Student: The target site has a lone phenylalanine beside a stretch of valines and arginines. The target is the HPt domain-containing protein from Capillimicrobium parvum, and the binder is a 69-residue minibinder.

Target sequence: MEHVSDDVPADVRDVLRRVWESRRDNVLARVDVIDATIAAARVGALDDEQRAAGVREAHMLSGSAGTFGFGAATAMARELEHAFDVPGGPPSAALDHLGDVAGALRRELEGEPAGGAEGWG

Starting binder: QRRRRRRSRRRRAESIRDFIRRVKRSARYLKRIIRDLGDDDDFAAEIFRRMKRQLYARLFRFLFRRRHD

How do we compare candidates?

Tutor: Each is judged against the template, meaning the best design so far. All structures and outcomes here are computed, with no binding measurements behind them.

Student: Take asparagine in place of Asp36, which sits in the binder's first helix and grazes the target's Gly63 and Thr67.

Tutor: The prediction is level, so the template stays. Asn36 has no steady contact, which suggests that the acid contributes little here.

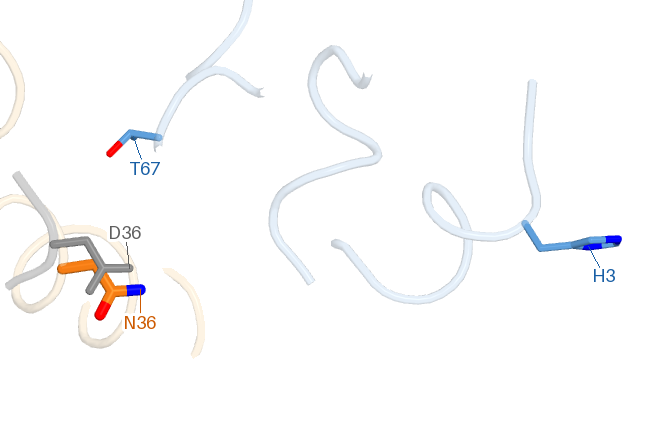
Asparagine in place of Asp36 near the target's His3 and Thr67, with the old side chain gray, the new one orange and target residues blue. Throughout, dashed lines are the polar contacts of just the one model drawn; the text goes by what most predictions agree on, which may be fewer bonds.

Student: What about tryptophan in place of Asp42, in the second helix? The aspartate just brushes the target's Arg23.

Tutor: That candidate comes out behind in the prediction. It has no reliable pose, so I can only guess that a bulky ring suits this charged edge poorly.

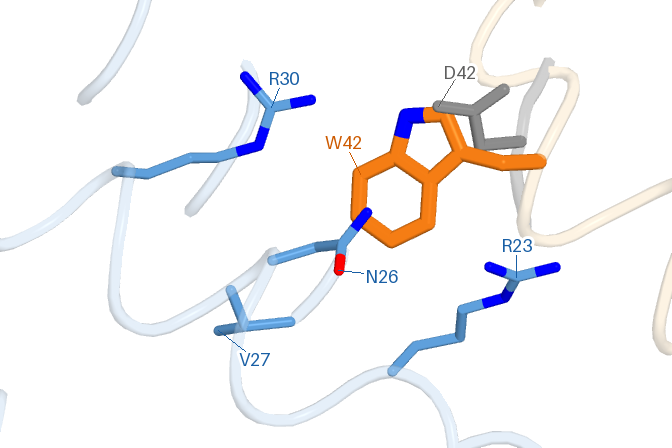
Tryptophan in place of Asp42, with the target's Arg23, Asn26, Val27 and Arg30.

Student: Suppose we put glutamate in place of Asp36 and leucine in place of Arg58, which forms a salt bridge with the target's Asp11.

Tutor: Computed binding goes down, and the binder's placement becomes uncertain. Leucine cannot make that bridge, a plausible cause, though the two mutations aren't separated.

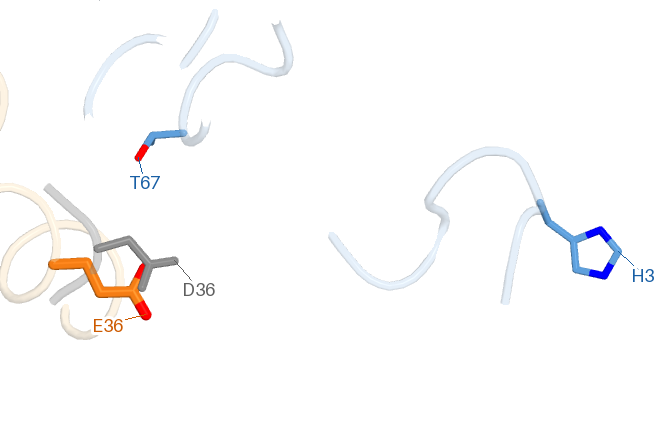
Glutamate in place of Asp36, with the target's His3 and Thr67.

Student: Now isoleucine in place of Arg25, leucine in place of both Asp36 and Ile47, and tyrosine in place of Phe43. On the target, Arg25 touches Pro9 and hydrogen-bonds to Asp7's backbone, while Ile47 meets Leu16 and Val19. Phe43 lies against Val19, Arg23, Val27, Ser64 and Phe68.

Tutor: This one falls behind in the prediction, without a trustworthy pose. Isoleucine forfeits a hydrogen bond and tyrosine brings a hydroxyl to a largely nonpolar patch, but any of the mutations could be responsible.

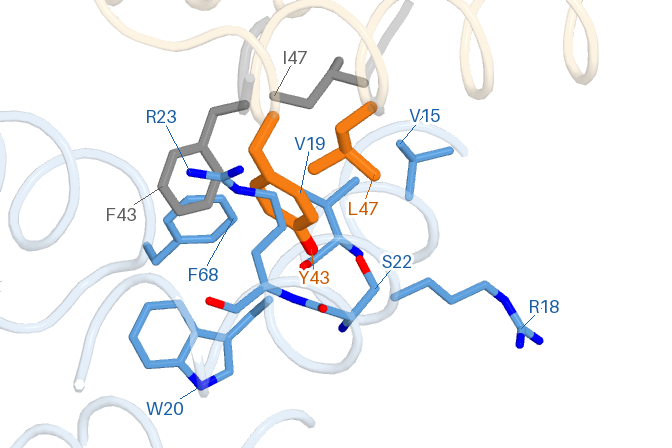
Tyrosine in place of Phe43 and leucine in place of Ile47, laid onto the earlier pose near the target's Val19, Arg23 and Phe68.

Student: And phenylalanine in place of Met51, which rests on the target's Asp11, Val12 and Val15?

Tutor: Computed binding holds steady, and the template is unchanged. The ring keeps only Val15. The binder's Leu30 gains the target's Val12, while its Asp40 loses a hydrogen bond to the target's Ser64, so gains and losses may cancel.

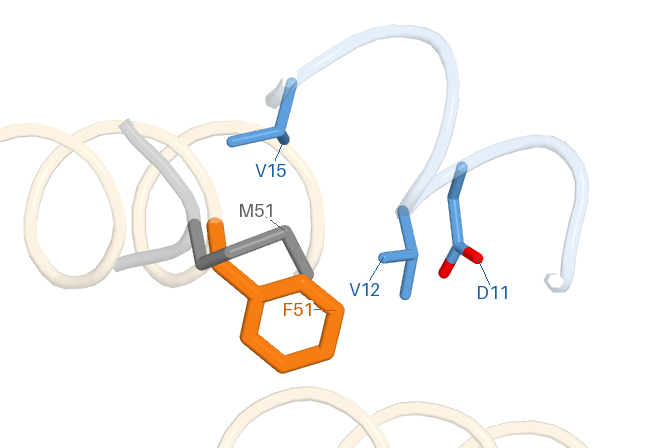
Phenylalanine in place of Met51, with the target's Asp11, Val12 and Val15.

Student: The binder's Arg50, in the second helix, lies against the target's Val15 and Arg18. What does aspartate in place of Arg50 do?

Tutor: It ties in the prediction and isn't adopted. Asp50 keeps Val15 and forms a salt bridge with Arg18. The contacts don't explain why that brings no gain.

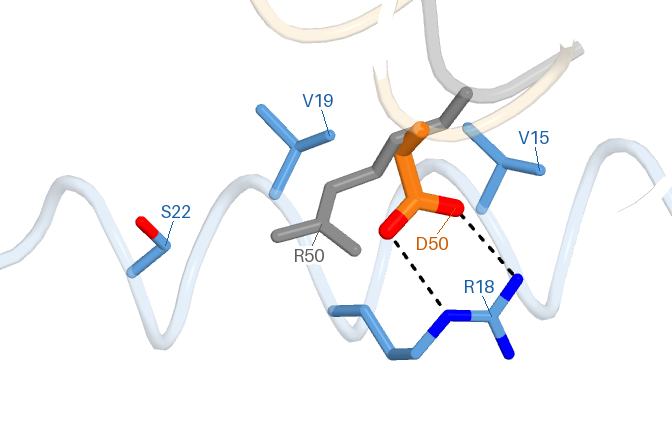
Aspartate in place of Arg50, with the target's Val15, Arg18, Val19 and Ser22.

Student: How about glutamate in place of Asp42, beside the target's Arg23?

Tutor: Again computed binding scarcely moves, so we keep the template. The longer acid makes a salt bridge with Arg23, but water may compete for such a pairing at the edge.

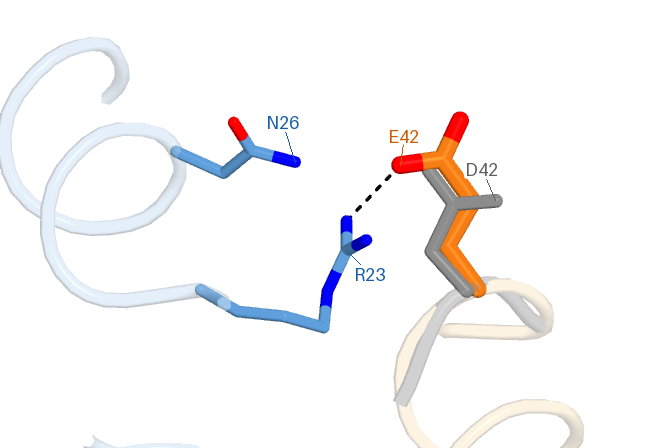
Glutamate in place of Asp42, with the target's Arg23 and Asn26.

Student: In the first helix, Ser26 hydrogen-bonds to the target's Asp11. What happens with tyrosine in place of Ser26?

Tutor: The candidate lands behind in the prediction, with no dependable pose. Tyrosine has a hydroxyl too, but on a large ring that probably cannot fit where serine does.

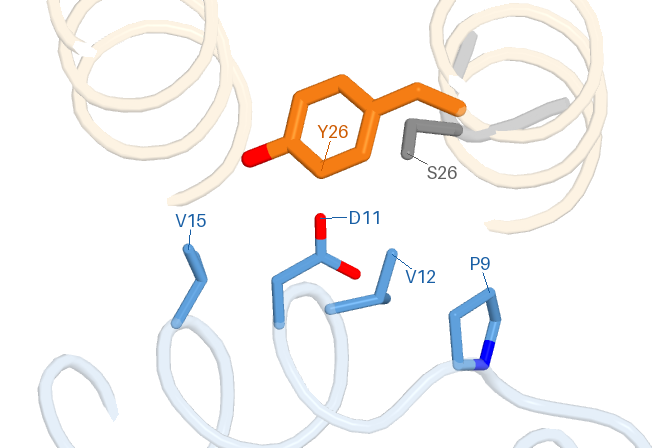
Tyrosine in place of Ser26, with the target's Pro9, Asp11, Val12 and Val15.

Student: Consider isoleucine in place of Arg25, the partner of the target's Asp7 and Pro9, with leucine in place of Asp39, a loop residue skimming the target's Met60.

Tutor: Computed binding goes down, and no convincing pose emerges. Both candidates with Ile25 trail, which hints that the arginine matters, but neither isolates it.

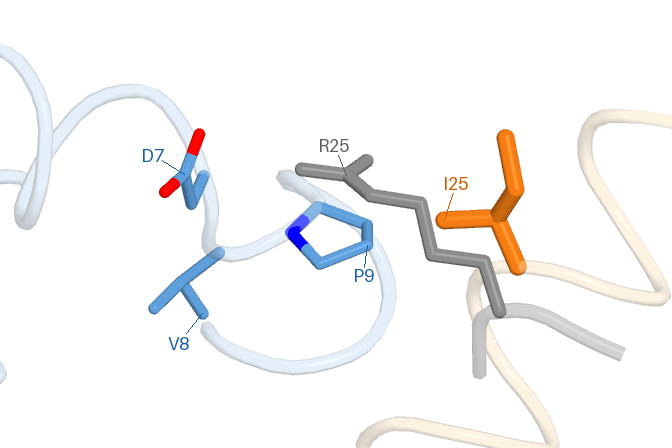
Isoleucine in place of Arg25, with the target's Asp7, Val8 and Pro9.

Student: Next is alanine in place of Glu46, which touches the target's Val19, plus glutamate in place of Arg50, over the target's Val15 and Arg18.

Tutor: The pair comes out ahead in the prediction and becomes the template. Ala46 meets the target's Val19 and Arg23. Glu50 lies across Val15, Arg18 and Val19 and forms a salt bridge with Arg18. Aspartate made that bridge without a gain, so glutamate's longer reach or the trimming of position 46 may be what helps.

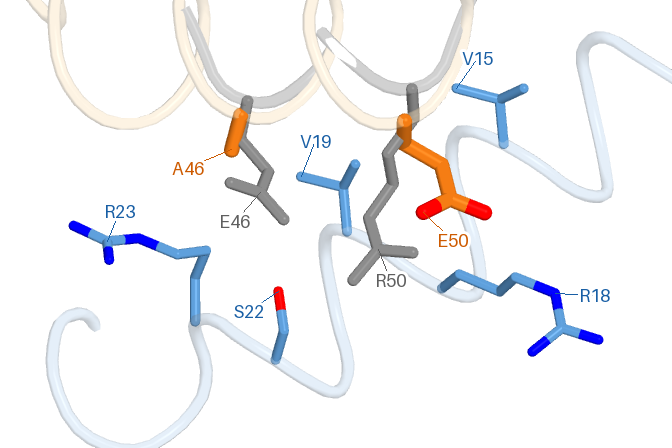
Glutamate in place of Arg50 and alanine in place of Glu46, with the target's Val15, Arg18, Val19 and Arg23.

Student: What of methionine in place of Phe43? In this template the ring touches the target's Val19, Trp20, Arg23, Val27, Ser64 and Phe68.

Tutor: Computed binding goes up sharply, and Met43 is carried forward. It touches only Arg23 and Phe68, and the binder's Asp42 loses a salt bridge with Arg23, so the contacts alone don't account for the gain. Perhaps a slender, flexible chain settles where a rigid ring is cramped.

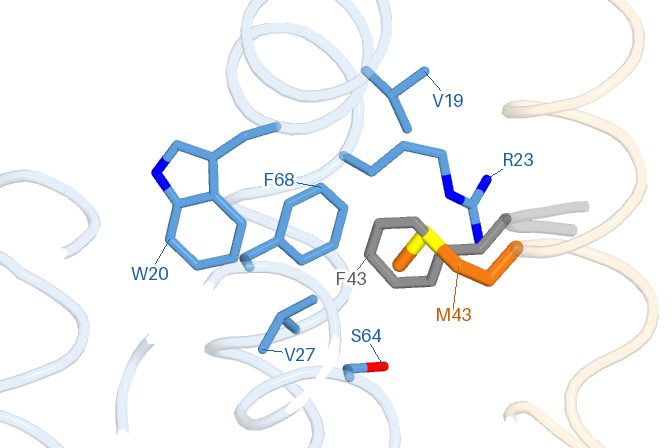
Methionine in place of Phe43, with the target's Val19, Trp20, Arg23, Val27, Ser64 and Phe68.

Student: Take phenylalanine in place of both Tyr29 and Arg58, glutamine in place of Met43, and alanine in place of Met51. On the target, Tyr29 covers Val8, Pro9 and Val12, Arg58 pairs with Asp11, Met43 meets Arg23 and Phe68, and Met51 grazes Val15.

Tutor: That comes out far behind in the prediction, with no credible pose. A polar amide by the target's Phe68 and the loss of arginine's charge are both suspects, but I can't apportion blame.

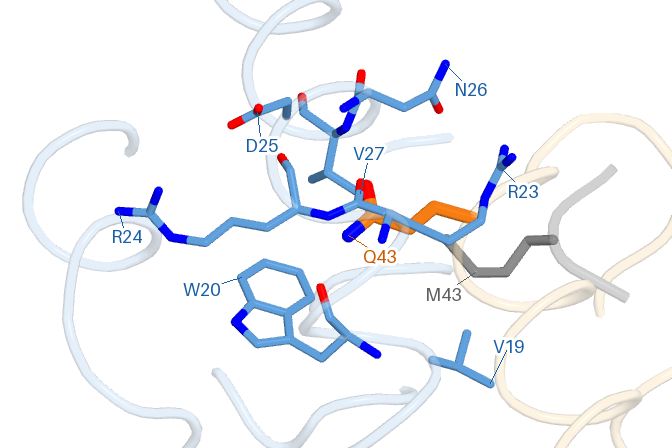
Glutamine in place of Met43, laid onto the earlier pose near the target's Val19, Trp20, Arg23 and Val27.

Student: And leucine in place of Met43, with valine in place of Glu50? Those touch the target's Arg23 and Phe68, and its Val15, Arg18 and Val19, respectively.

Tutor: Computed binding goes down. Leu43 keeps methionine's partners and adds the target's Ser64, while Val50 keeps the packing but loses the salt bridge with Arg18. The missing charge or leucine's branched shape could be the cost.

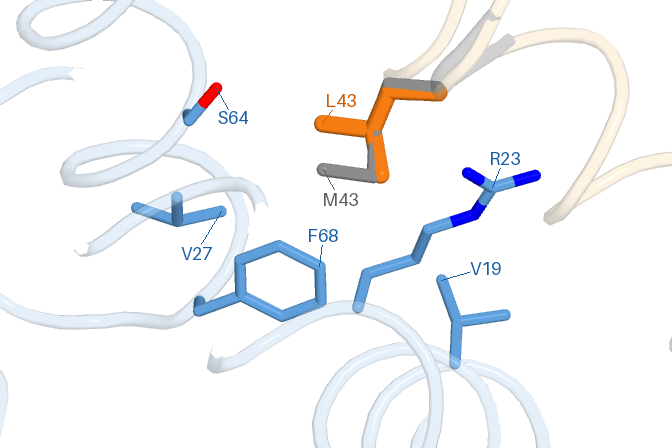
Leucine in place of Met43, with the target's Val19, Arg23, Val27, Ser64 and Phe68.

Student: Now alanine in place of Ser15, arginine in place of Asp36, valine in place of Ile47, and phenylalanine in place of Met51. Ser15 and Asp36 have no steady contacts here. Ile47 touches the target's Leu16 and Val19, and Met51 skims its Val15.

Tutor: Together they pull ahead in the prediction, giving a new template. Ala15 stays clear of the target, Arg36 brushes its Gly63 and Thr67, Val47 keeps Val19, and Phe51 settles on Val15. The smaller valine might make room for the ring, which made no difference alone earlier, but no single mutation can take the credit.

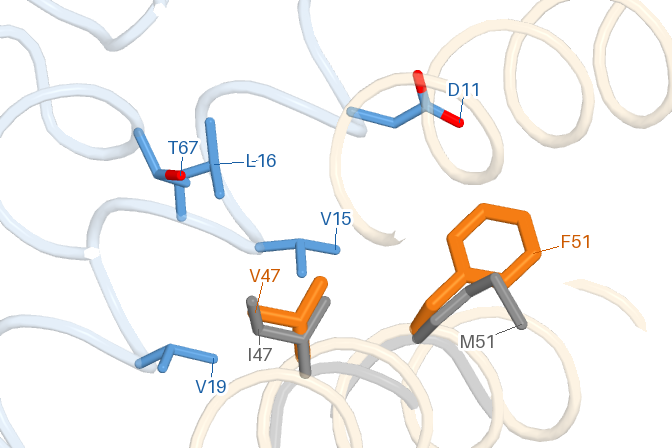
Valine in place of Ile47 and phenylalanine in place of Met51, with the target's Val15, Leu16 and Val19.

Student: What about leucine in place of Phe51, over the target's Val15, and asparagine in place of Arg53, whose positive charge sits near the target's Arg18?

Tutor: Computed binding goes down steeply. Leu51 hardly reaches Val15, and Asn53 has no steady contact. Removing a like charge would normally help, so lost packing is the likelier cause, though the two aren't tested apart.

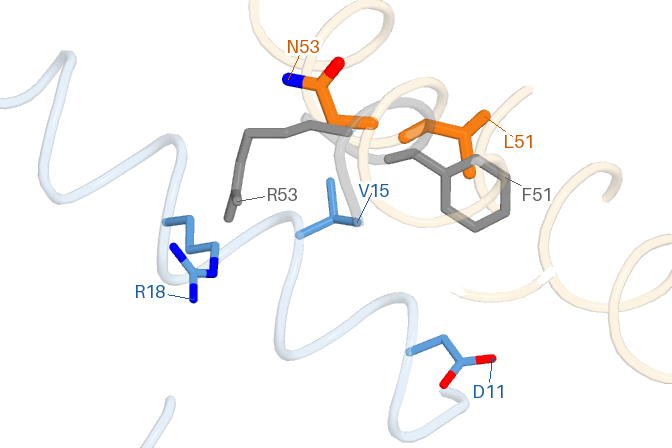
Leucine in place of Phe51 and asparagine in place of Arg53, with the target's Asp11, Val15 and Arg18.

Student: And valine in place of Leu30, in the first helix, which currently has no steady contact?

Tutor: The prediction is a draw, so the template stands. Val30 touches the target's Val12, and the binder's Asp39 hydrogen-bonds to the target's His59, apparently to little effect.

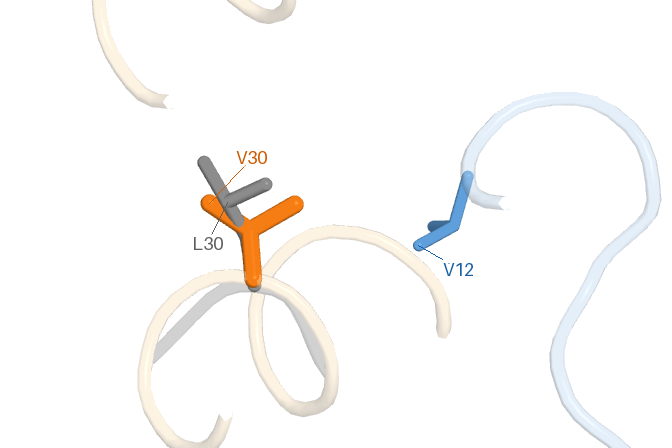
Valine in place of Leu30, with the target's Val12.

Student: Which design is best overall?

Tutor: The template carrying Ala15, Arg36, Met43, Ala46, Val47, Glu50 and Phe51. It comes out far ahead of the start in the prediction, with a confidently modelled interface.

Final binder: QRRRRRRSRRRRAEAIRDFIRRVKRSARYLKRIIRRLGDDDDMAAAVFREFKRQLYARLFRFLFRRRHD

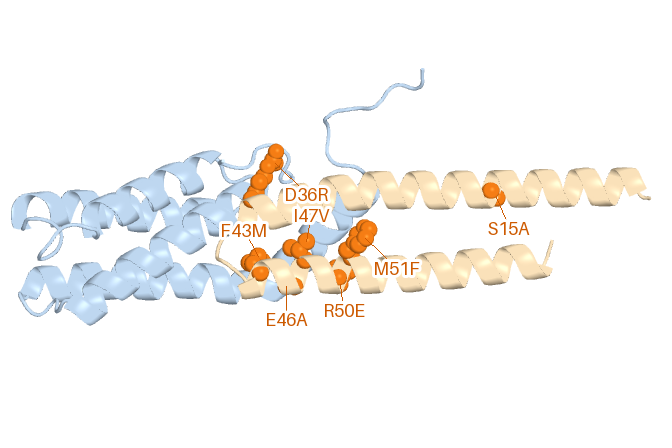
The whole final complex, with the target pale blue, the binder pale orange and side chains that differ from the start as orange spheres.

Student: So what does this target want?

Tutor: The predictions favor nonpolar packing bordered by polar contacts. The clearest preference is flexible methionine at binder position 43, against the target's Arg23 and Phe68. With less certainty, they favor small Ala46 and Val47 by the target's Arg23 and Val19, and an aromatic ring at 51 on its Val15. Glu50 spans the target's Val15, Arg18 and Val19, although its salt bridge is absent from the final model.

The binder's Arg25, Tyr29, Ile33 and Leu37 cover the target's Pro9, Val12, Leu16 and Thr67. Its Ser26 and Arg58 hold the target's Asp11, Gln54 bonds to Asp14, and Asp40 engages Arg30 and Ser64.

The predictions argue against bulky rings at binder positions 26 and 42. More tentatively, they discourage nonpolar replacements for Arg25, Glu50 or Arg58, and shrinking Phe51. An added salt bridge alone does not reliably raise computed binding.